# Minibinder mutations at a helical site on restriction endonuclease subunit S

A tyrosine on one of the target's helices, followed a turn later by a histidine and a second tyrosine, is the landmark of this site. The target was restriction endonuclease subunit S from Helicobacter pylori, possibly a single domain of it, and the binder was a helical miniprotein of 64 residues. Binding was never measured, and every structure and outcome here is a computational prediction.

Target sequence: MHKIERLLHTLAPKGVEFRKLGEVCDFQKGKSITKKAVTFGKVPVISGGRQPAYYHNEANRSGETIAISSSGVYAGYVSYWDIPVFLADSFSVSPKQKTLMPKYLFHYLTTQQDAIHATKSTGGIPHVYSKHITKFFNPHPTPRNPTRDR

Starting binder: MVEEYIKRLEKASEKSPEEFERVAEKVVMELKKKFKKGSENEREEIRKFLMLLHEIMSEMARRQ

Predicted structure:
Amino acid sequence: MHKIERLLHTLAPKGVEFRKLGEVCDFQKGKSITKKAVTFGKVPVISGGRQPAYYHNEANRSGETIAISSSGVYAGYVSYWDIPVFLADSFSVSPKQKTLMPKYLFHYLTTQQDAIHATKSTGGIPHVYSKHITKFFNPHPTPRNPTRDR
Amino acid sequence: MVEEYIKRLEKASEKSPEEFERVAEKVVMELKKKFKKGSENEREEIRKFLMLLHEIMSEMARRQ
């Protein structure tokens, strides 16, 4: 109850507050690509499914990437990639604060999977829009000075 | 529920950074399994803890 609790007080001195995801994360849409436009390569194309739709020779994301599929039966599916990827019918979610690790943000977002799926449009092909995810209220630490050299 | 995990992380933090990271990964996997079976109250507690763990792991990674 000591070291971890003291660390929690240091990293989140005001405890946990509820913030909209749009205030603490960046959401960035992918780019449409047709099957004819794909040039075979090693880069996974992340679209509406739970697995890469194609493999392409170009990436539009190069770092740690959390992707949410935008359309289809699996719209809202949250995936994590630590290799270059091409986001197509999907959007990325990244923390605005560079000190926060996307890997653990991904683990948090998987606990929101049902809520994310619940934002799917009805009628026709299901869609999940980032604008509806940005409105989610999440517990979020508010660190001020995670490390000091003073 | 999360009290057990905090104790495991605290004990691991006393041993080494490598042990802490290893235990943290196990805790994440166990929490995700419990989340699937949990009540709404349990699920909310797990969400809060995973966000706090996110911050803890980010701080530990910076110290490497």

The starting binder could not be placed on the target with confidence. Each variant was built from and compared with the working design, the best found up to that point.

## The middle of binder helix 3

M51F ranked better and became the working design. With methionine there had been no reliable pose, whereas the phenylalanine settled among target V16, L100, Y104, P139, H140 and P141. A rigid, nonpolar ring probably suited this collection of aliphatic and ring-shaped side chains better than a flexible methionine.

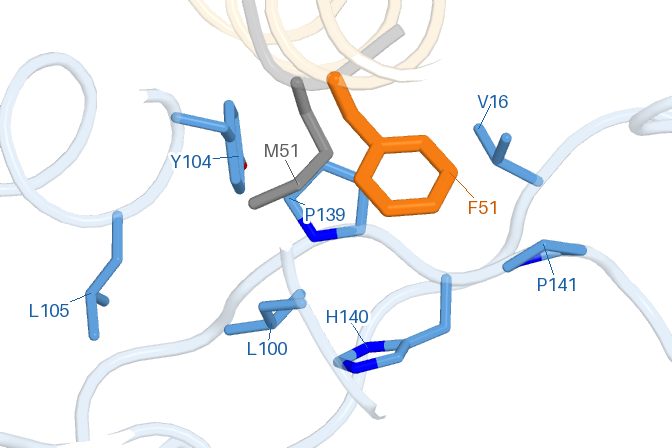
M51F beside target V16, L100, Y104 and P139 to P141, with the old side chain gray, the new one orange and target residues blue. The close-ups each come from a single predicted structure, whose polar contacts are dashed; the description keeps to bonds found in a majority of the models.

## Contacts across the three binder helices

K32Q, on helix 2, ranked worse. The lysine had lain against target H107 and hydrogen bonded to it and to T110. Glutamine can also form hydrogen bonds, but it is shorter and offers less nonpolar surface, and its pose was uncertain.

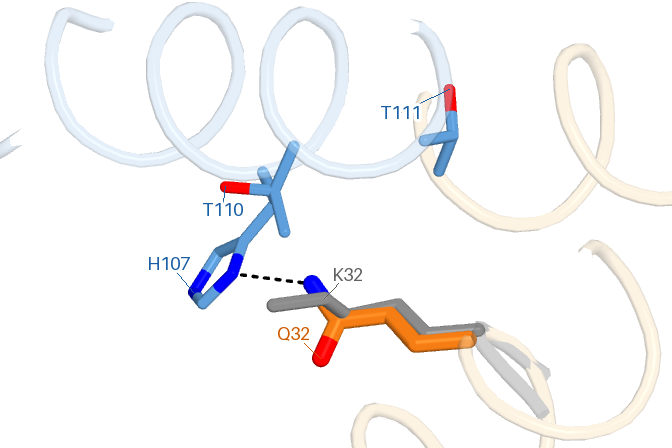
K32Q with target H107, T110 and T111.

E10W, on helix 1, was predicted to be very harmful. The glutamate had touched target H2, K3 and I4 and hydrogen bonded to the backbone of K3, I4 and E5. This resembled a helix cap, in which a carboxylate accepts bonds from exposed backbone NH groups. Tryptophan cannot do that, and no dependable pose remained.

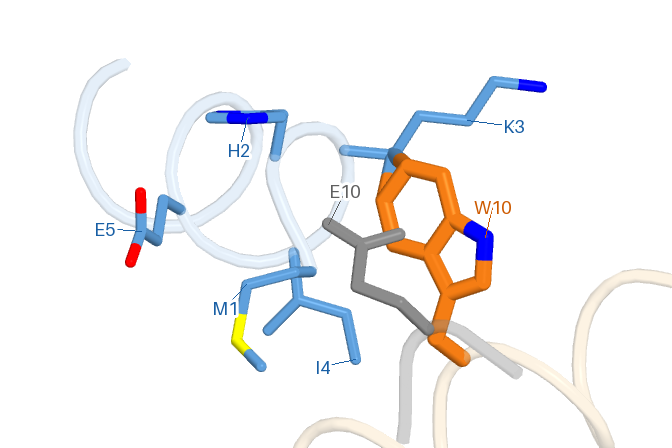
E10W with target residues M1 to E5.

With E10M, the modelled interface also deteriorated sharply. Methionine is close to glutamate in length, yet the binder again could not be placed reliably, suggesting that reach alone did not replace the bonds to the target backbone.

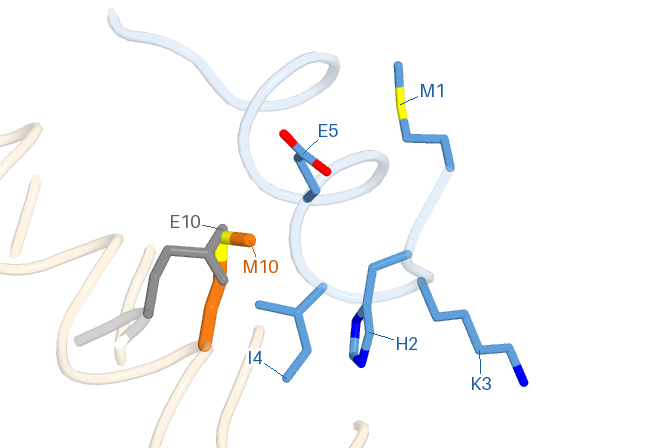
E10M beside target H2, K3, I4 and E5.

E55K, on helix 3, ranked about the same and was not kept. The glutamate had only grazed target L11 and M101, while the lysine rested on L11 and hydrogen bonded to the backbone of T99. The new contacts brought no net gain, and the position appeared to tolerate either charge.

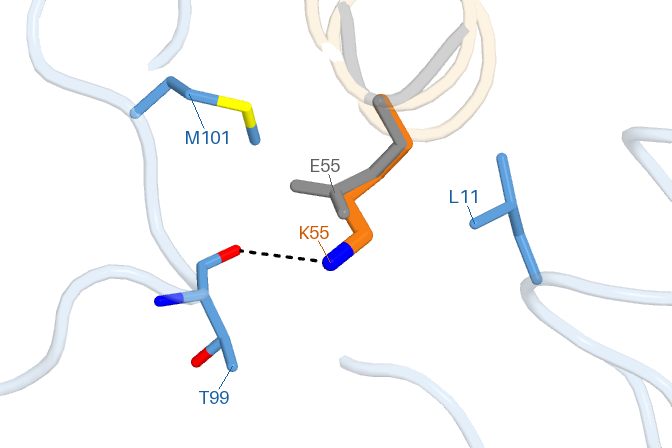
E55K with target L11, T99 and M101.

E10G ranked far worse. It removed the side chain that had bonded to target K3, I4 and E5, and the pose became uncertain. Glycine also tends to loosen helices, which may have added to the cost.

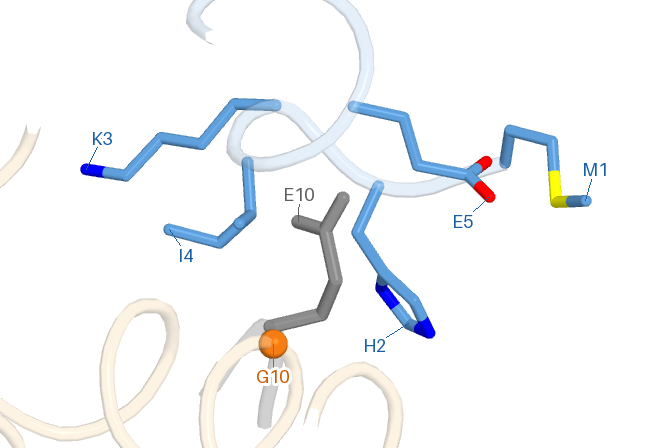
E10G next to target residues M1 to E5.

K32A was expected to reduce affinity greatly. A methyl group could presumably neither cover target H107 nor replace the lysine's hydrogen bonds, and the model no longer settled on a pose.

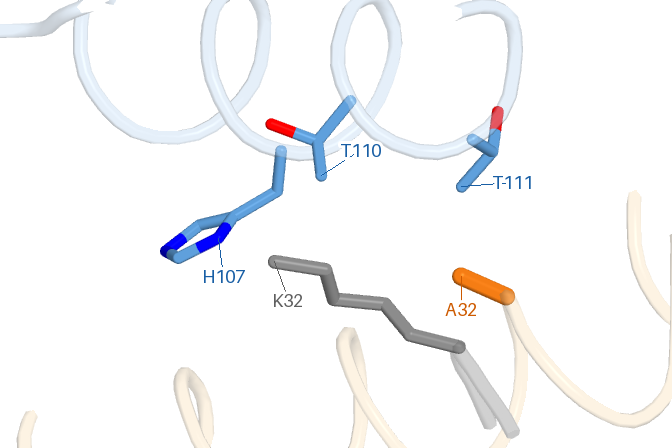
K32A near target H107, T110 and T111.

E10R ranked worse, though by less than the other mutations there. Arginine is a hydrogen bond donor, poorly matched to backbone NH groups, and it too gave no trustworthy pose. The shared loss of the carboxylate plausibly accounted for all four results, although the contacts did not explain arginine's milder penalty.

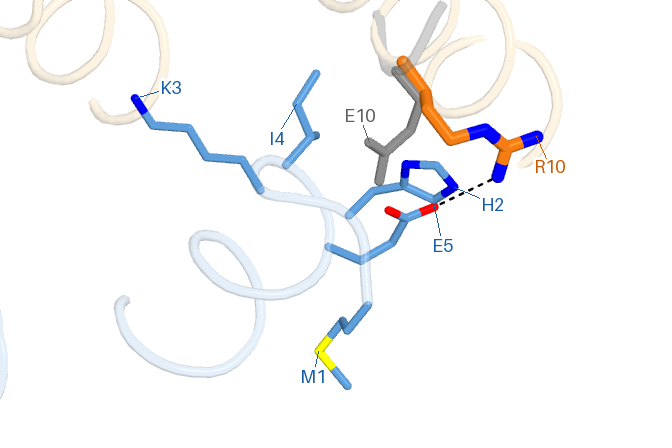
E10R with target H2, K3, I4 and E5.

L50Y, on helix 3, made the modelled interface deteriorate markedly. The leucine had nestled against target Y104, and with tyrosine the placement became unreliable. A longer ring with a polar tip may not have fitted so close to the target helix.

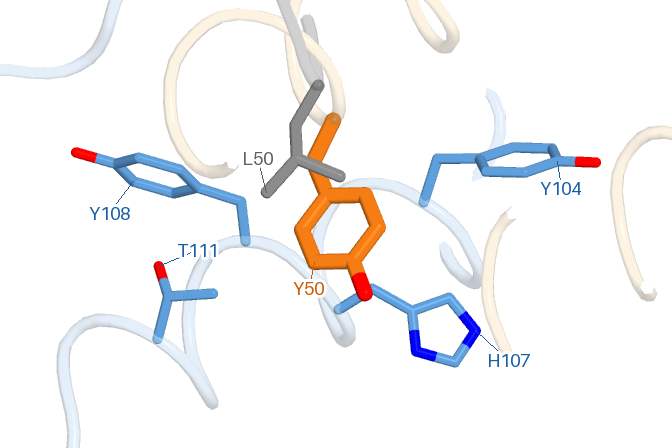
L50Y with target Y104, H107, Y108 and T111.

K32L was predicted to be harmless but no improvement, so the lysine stayed. Leucine kept the contact with target H107 without either hydrogen bond. Elsewhere, binder R47 gained hydrogen bonds to target T111 and its backbone but left P139, and binder H54 lost touch with target K103. Taken with glutamine and alanine, this suggested that position 32 needed enough nonpolar side chain to cover H107, though the new R47 bonds may also have compensated.

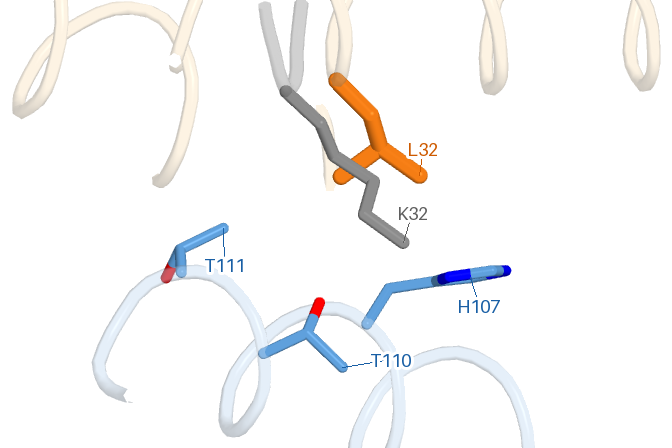
K32L beside target H107, T110 and T111.

## Binder helix 3 and the nonpolar patches

I56Y ranked worse. Isoleucine had met target I4, L7 and L8, whereas tyrosine reached only I4 and L7, and binder E10 lost its bond to the backbone of target E5. The larger ring may have fitted this aliphatic patch poorly and disturbed the neighboring cap.

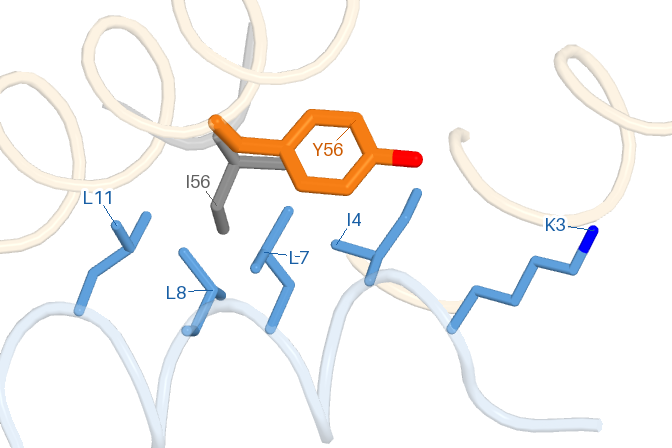
I56Y with target K3, I4, L7, L8 and L11.

S13K/R43K/K48I/F51M was predicted to be harmful. Beforehand, binder S13 had just brushed target K3 and I4, R43 had made no lasting contact, K48 had lain against V16, F18 and P139, and F51 had occupied its site by L100 and Y104. Afterwards the pose was uncertain. Undoing M51F was a likely contributor, but the separate effects could not be told apart.

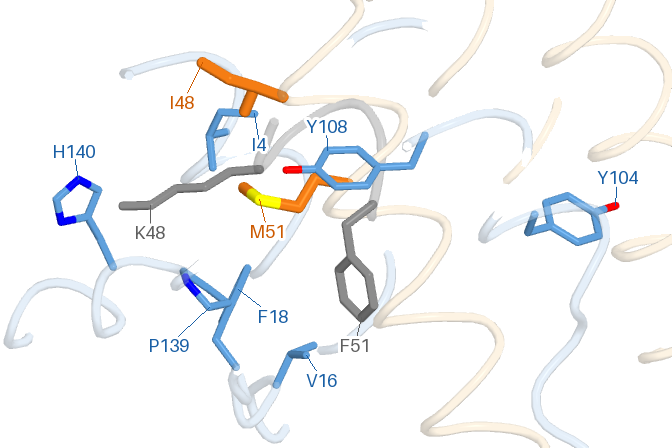
F51M and K48I with target V16, F18, Y104, Y108, P139 and H140.

L52V was expected to reduce affinity. The leucine had bridged target L8 and V16, a gap that the shorter valine might not span, and the variant lacked a reliable pose.

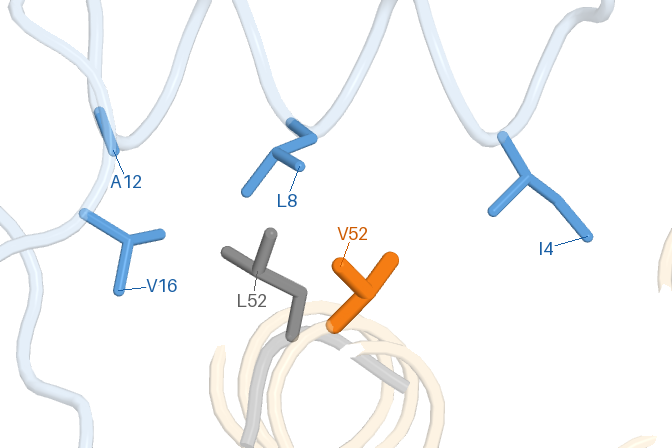
L52V with target I4, L8, A12 and V16.

L52I likewise ranked worse and left the placement in doubt. Isoleucine has leucine's volume, so size alone did not account for losing the fit against target L8 and V16. Both replacements branch next to the backbone, which changes their shape and suits a helix less well.

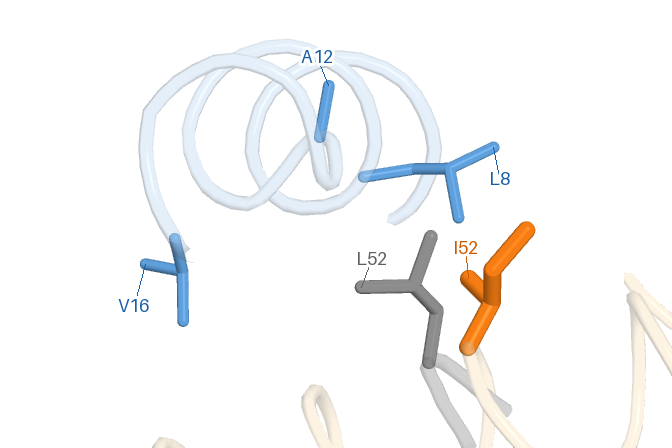
L52I beside target L8, A12 and V16.

With H54A, the modelled interface improved greatly, and the mutation joined M51F in the working design. Histidine had leaned on target K103, Y104 and H107. Alanine sat against L100 and Y104, and its backbone hydrogen bonded to that of target M101.

The change spread to helix 2, where binder A24 and V28 gained contact with target Y104 and E25 formed a salt bridge with K103. Meanwhile, binder E44 left target F18, and R47 left Y108 and P139. The histidine had probably been holding the proteins apart, so that a smaller residue let the binder reseat around Y104.

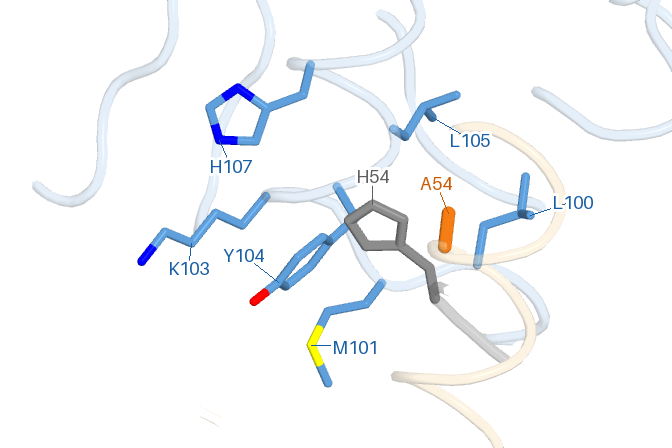
H54A with target L100, M101, K103, Y104 and H107.

## The rim of the interface

R63P, near the binder's C-terminus, left the ranking essentially unchanged and was not adopted. Arginine had only skimmed target L7, and proline made no persistent contact. So near the chain end, a helix-breaking residue probably had little to disrupt.

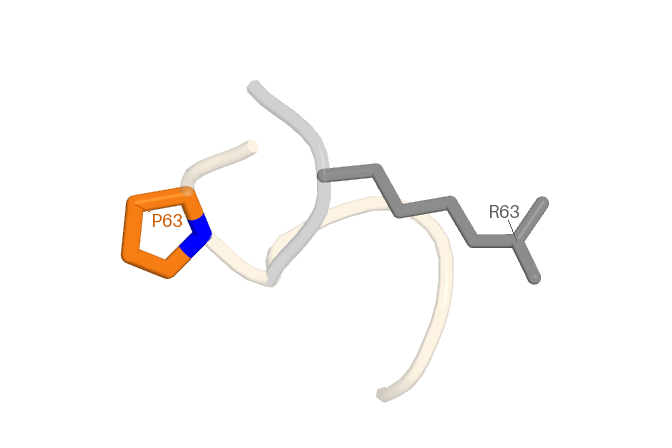
R63P, with the old binder laid onto the new pose and no target residue close enough to be drawn.

F35L, on helix 2, was predicted to be harmless, with no advantage that warranted keeping it. Both side chains rested on target T111, and binder K48 picked up a contact with target V16. An aromatic ring did not seem necessary here.

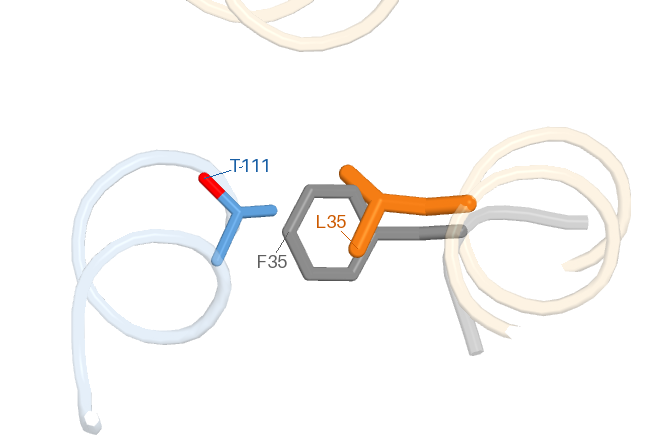
F35L beside target T111.

M29P/N41K/K48H/E55L was predicted to be helpful and was carried forward. Positions 29 and 41 had no stable contact with the target before or after. K48 had touched target P139, and histidine reached F18 as well. E55 had contacted target L100 and P141, while leucine kept only L100. Binder R47 gained target Q112 and L52 gained P139, but binder I6 lost target L8 and E10 lost its packing against I4.

A ring beside F18 and a nonpolar residue beside L100 were both plausible matches, but no mutation was isolated. The contacts did not explain any effect of N41K or M29P, and proline would ordinarily strain a helix.

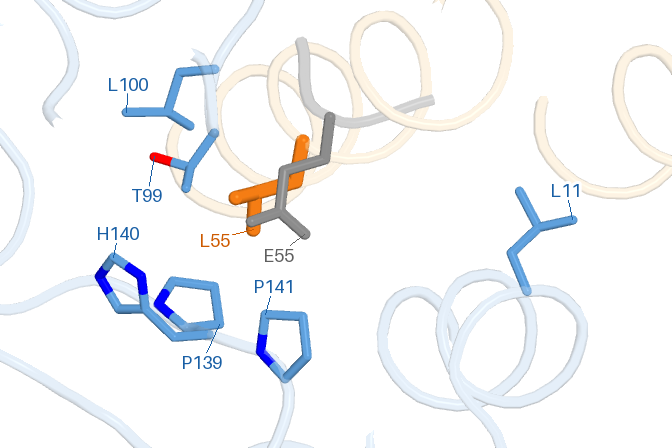
E55L with target L11, T99, L100 and P139 to P141.

## The site as a whole

That variant was the best overall, carrying M29P/N41K/K48H/M51F/H54A/E55L. It ranked far better than the start, and its interface was predicted with confidence.

Final binder: MVEEYIKRLEKASEKSPEEFERVAEKVVPELKKKFKKGSEKEREEIRHFLFLLALIMSEMARRQ

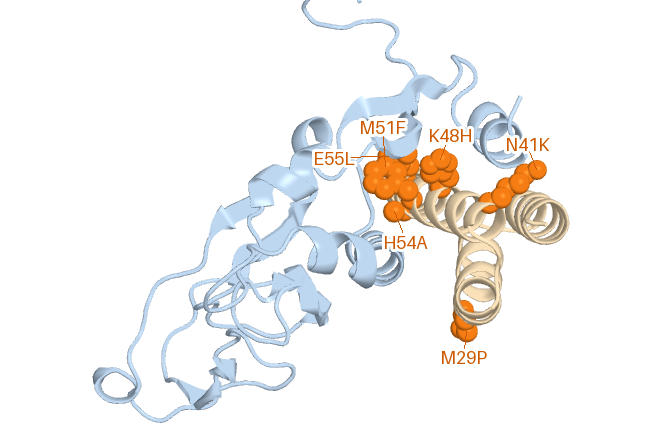
The whole final complex, with the target pale blue, the binder pale orange and side chains that differ from the start shown as orange spheres.

The predictions favored a largely nonpolar interface carried by binder helix 3, with helix 2 alongside. Target Y104 was surrounded by binder A24, V28, L53, A54 and M57. Position 54 did far better with alanine than histidine, and the backbone bond to target M101 persisted, joined by one from binder S58 to the backbone of K98. Position 51 favored phenylalanine, which finally lay among target L21, L100, Y108, N138 and H140.

Around that core, the predictions favored leucine at 50 and 52 and isoleucine at 56, ending against target Y108, P139 and the L7 and L8 pair, respectively. Position 32 suited lysine or leucine beside target H107. Glutamate at 10 outranked every replacement tried, although it was not among the final contacts and its importance may have depended on the earlier pose. Positions 35, 55 and 63 were more forgiving.

The predictions argued against tyrosine at 50 or 56, valine or isoleucine at 52, alanine or glutamine at 32, and a bulky side chain at 54, where the target appeared to want room for a close approach.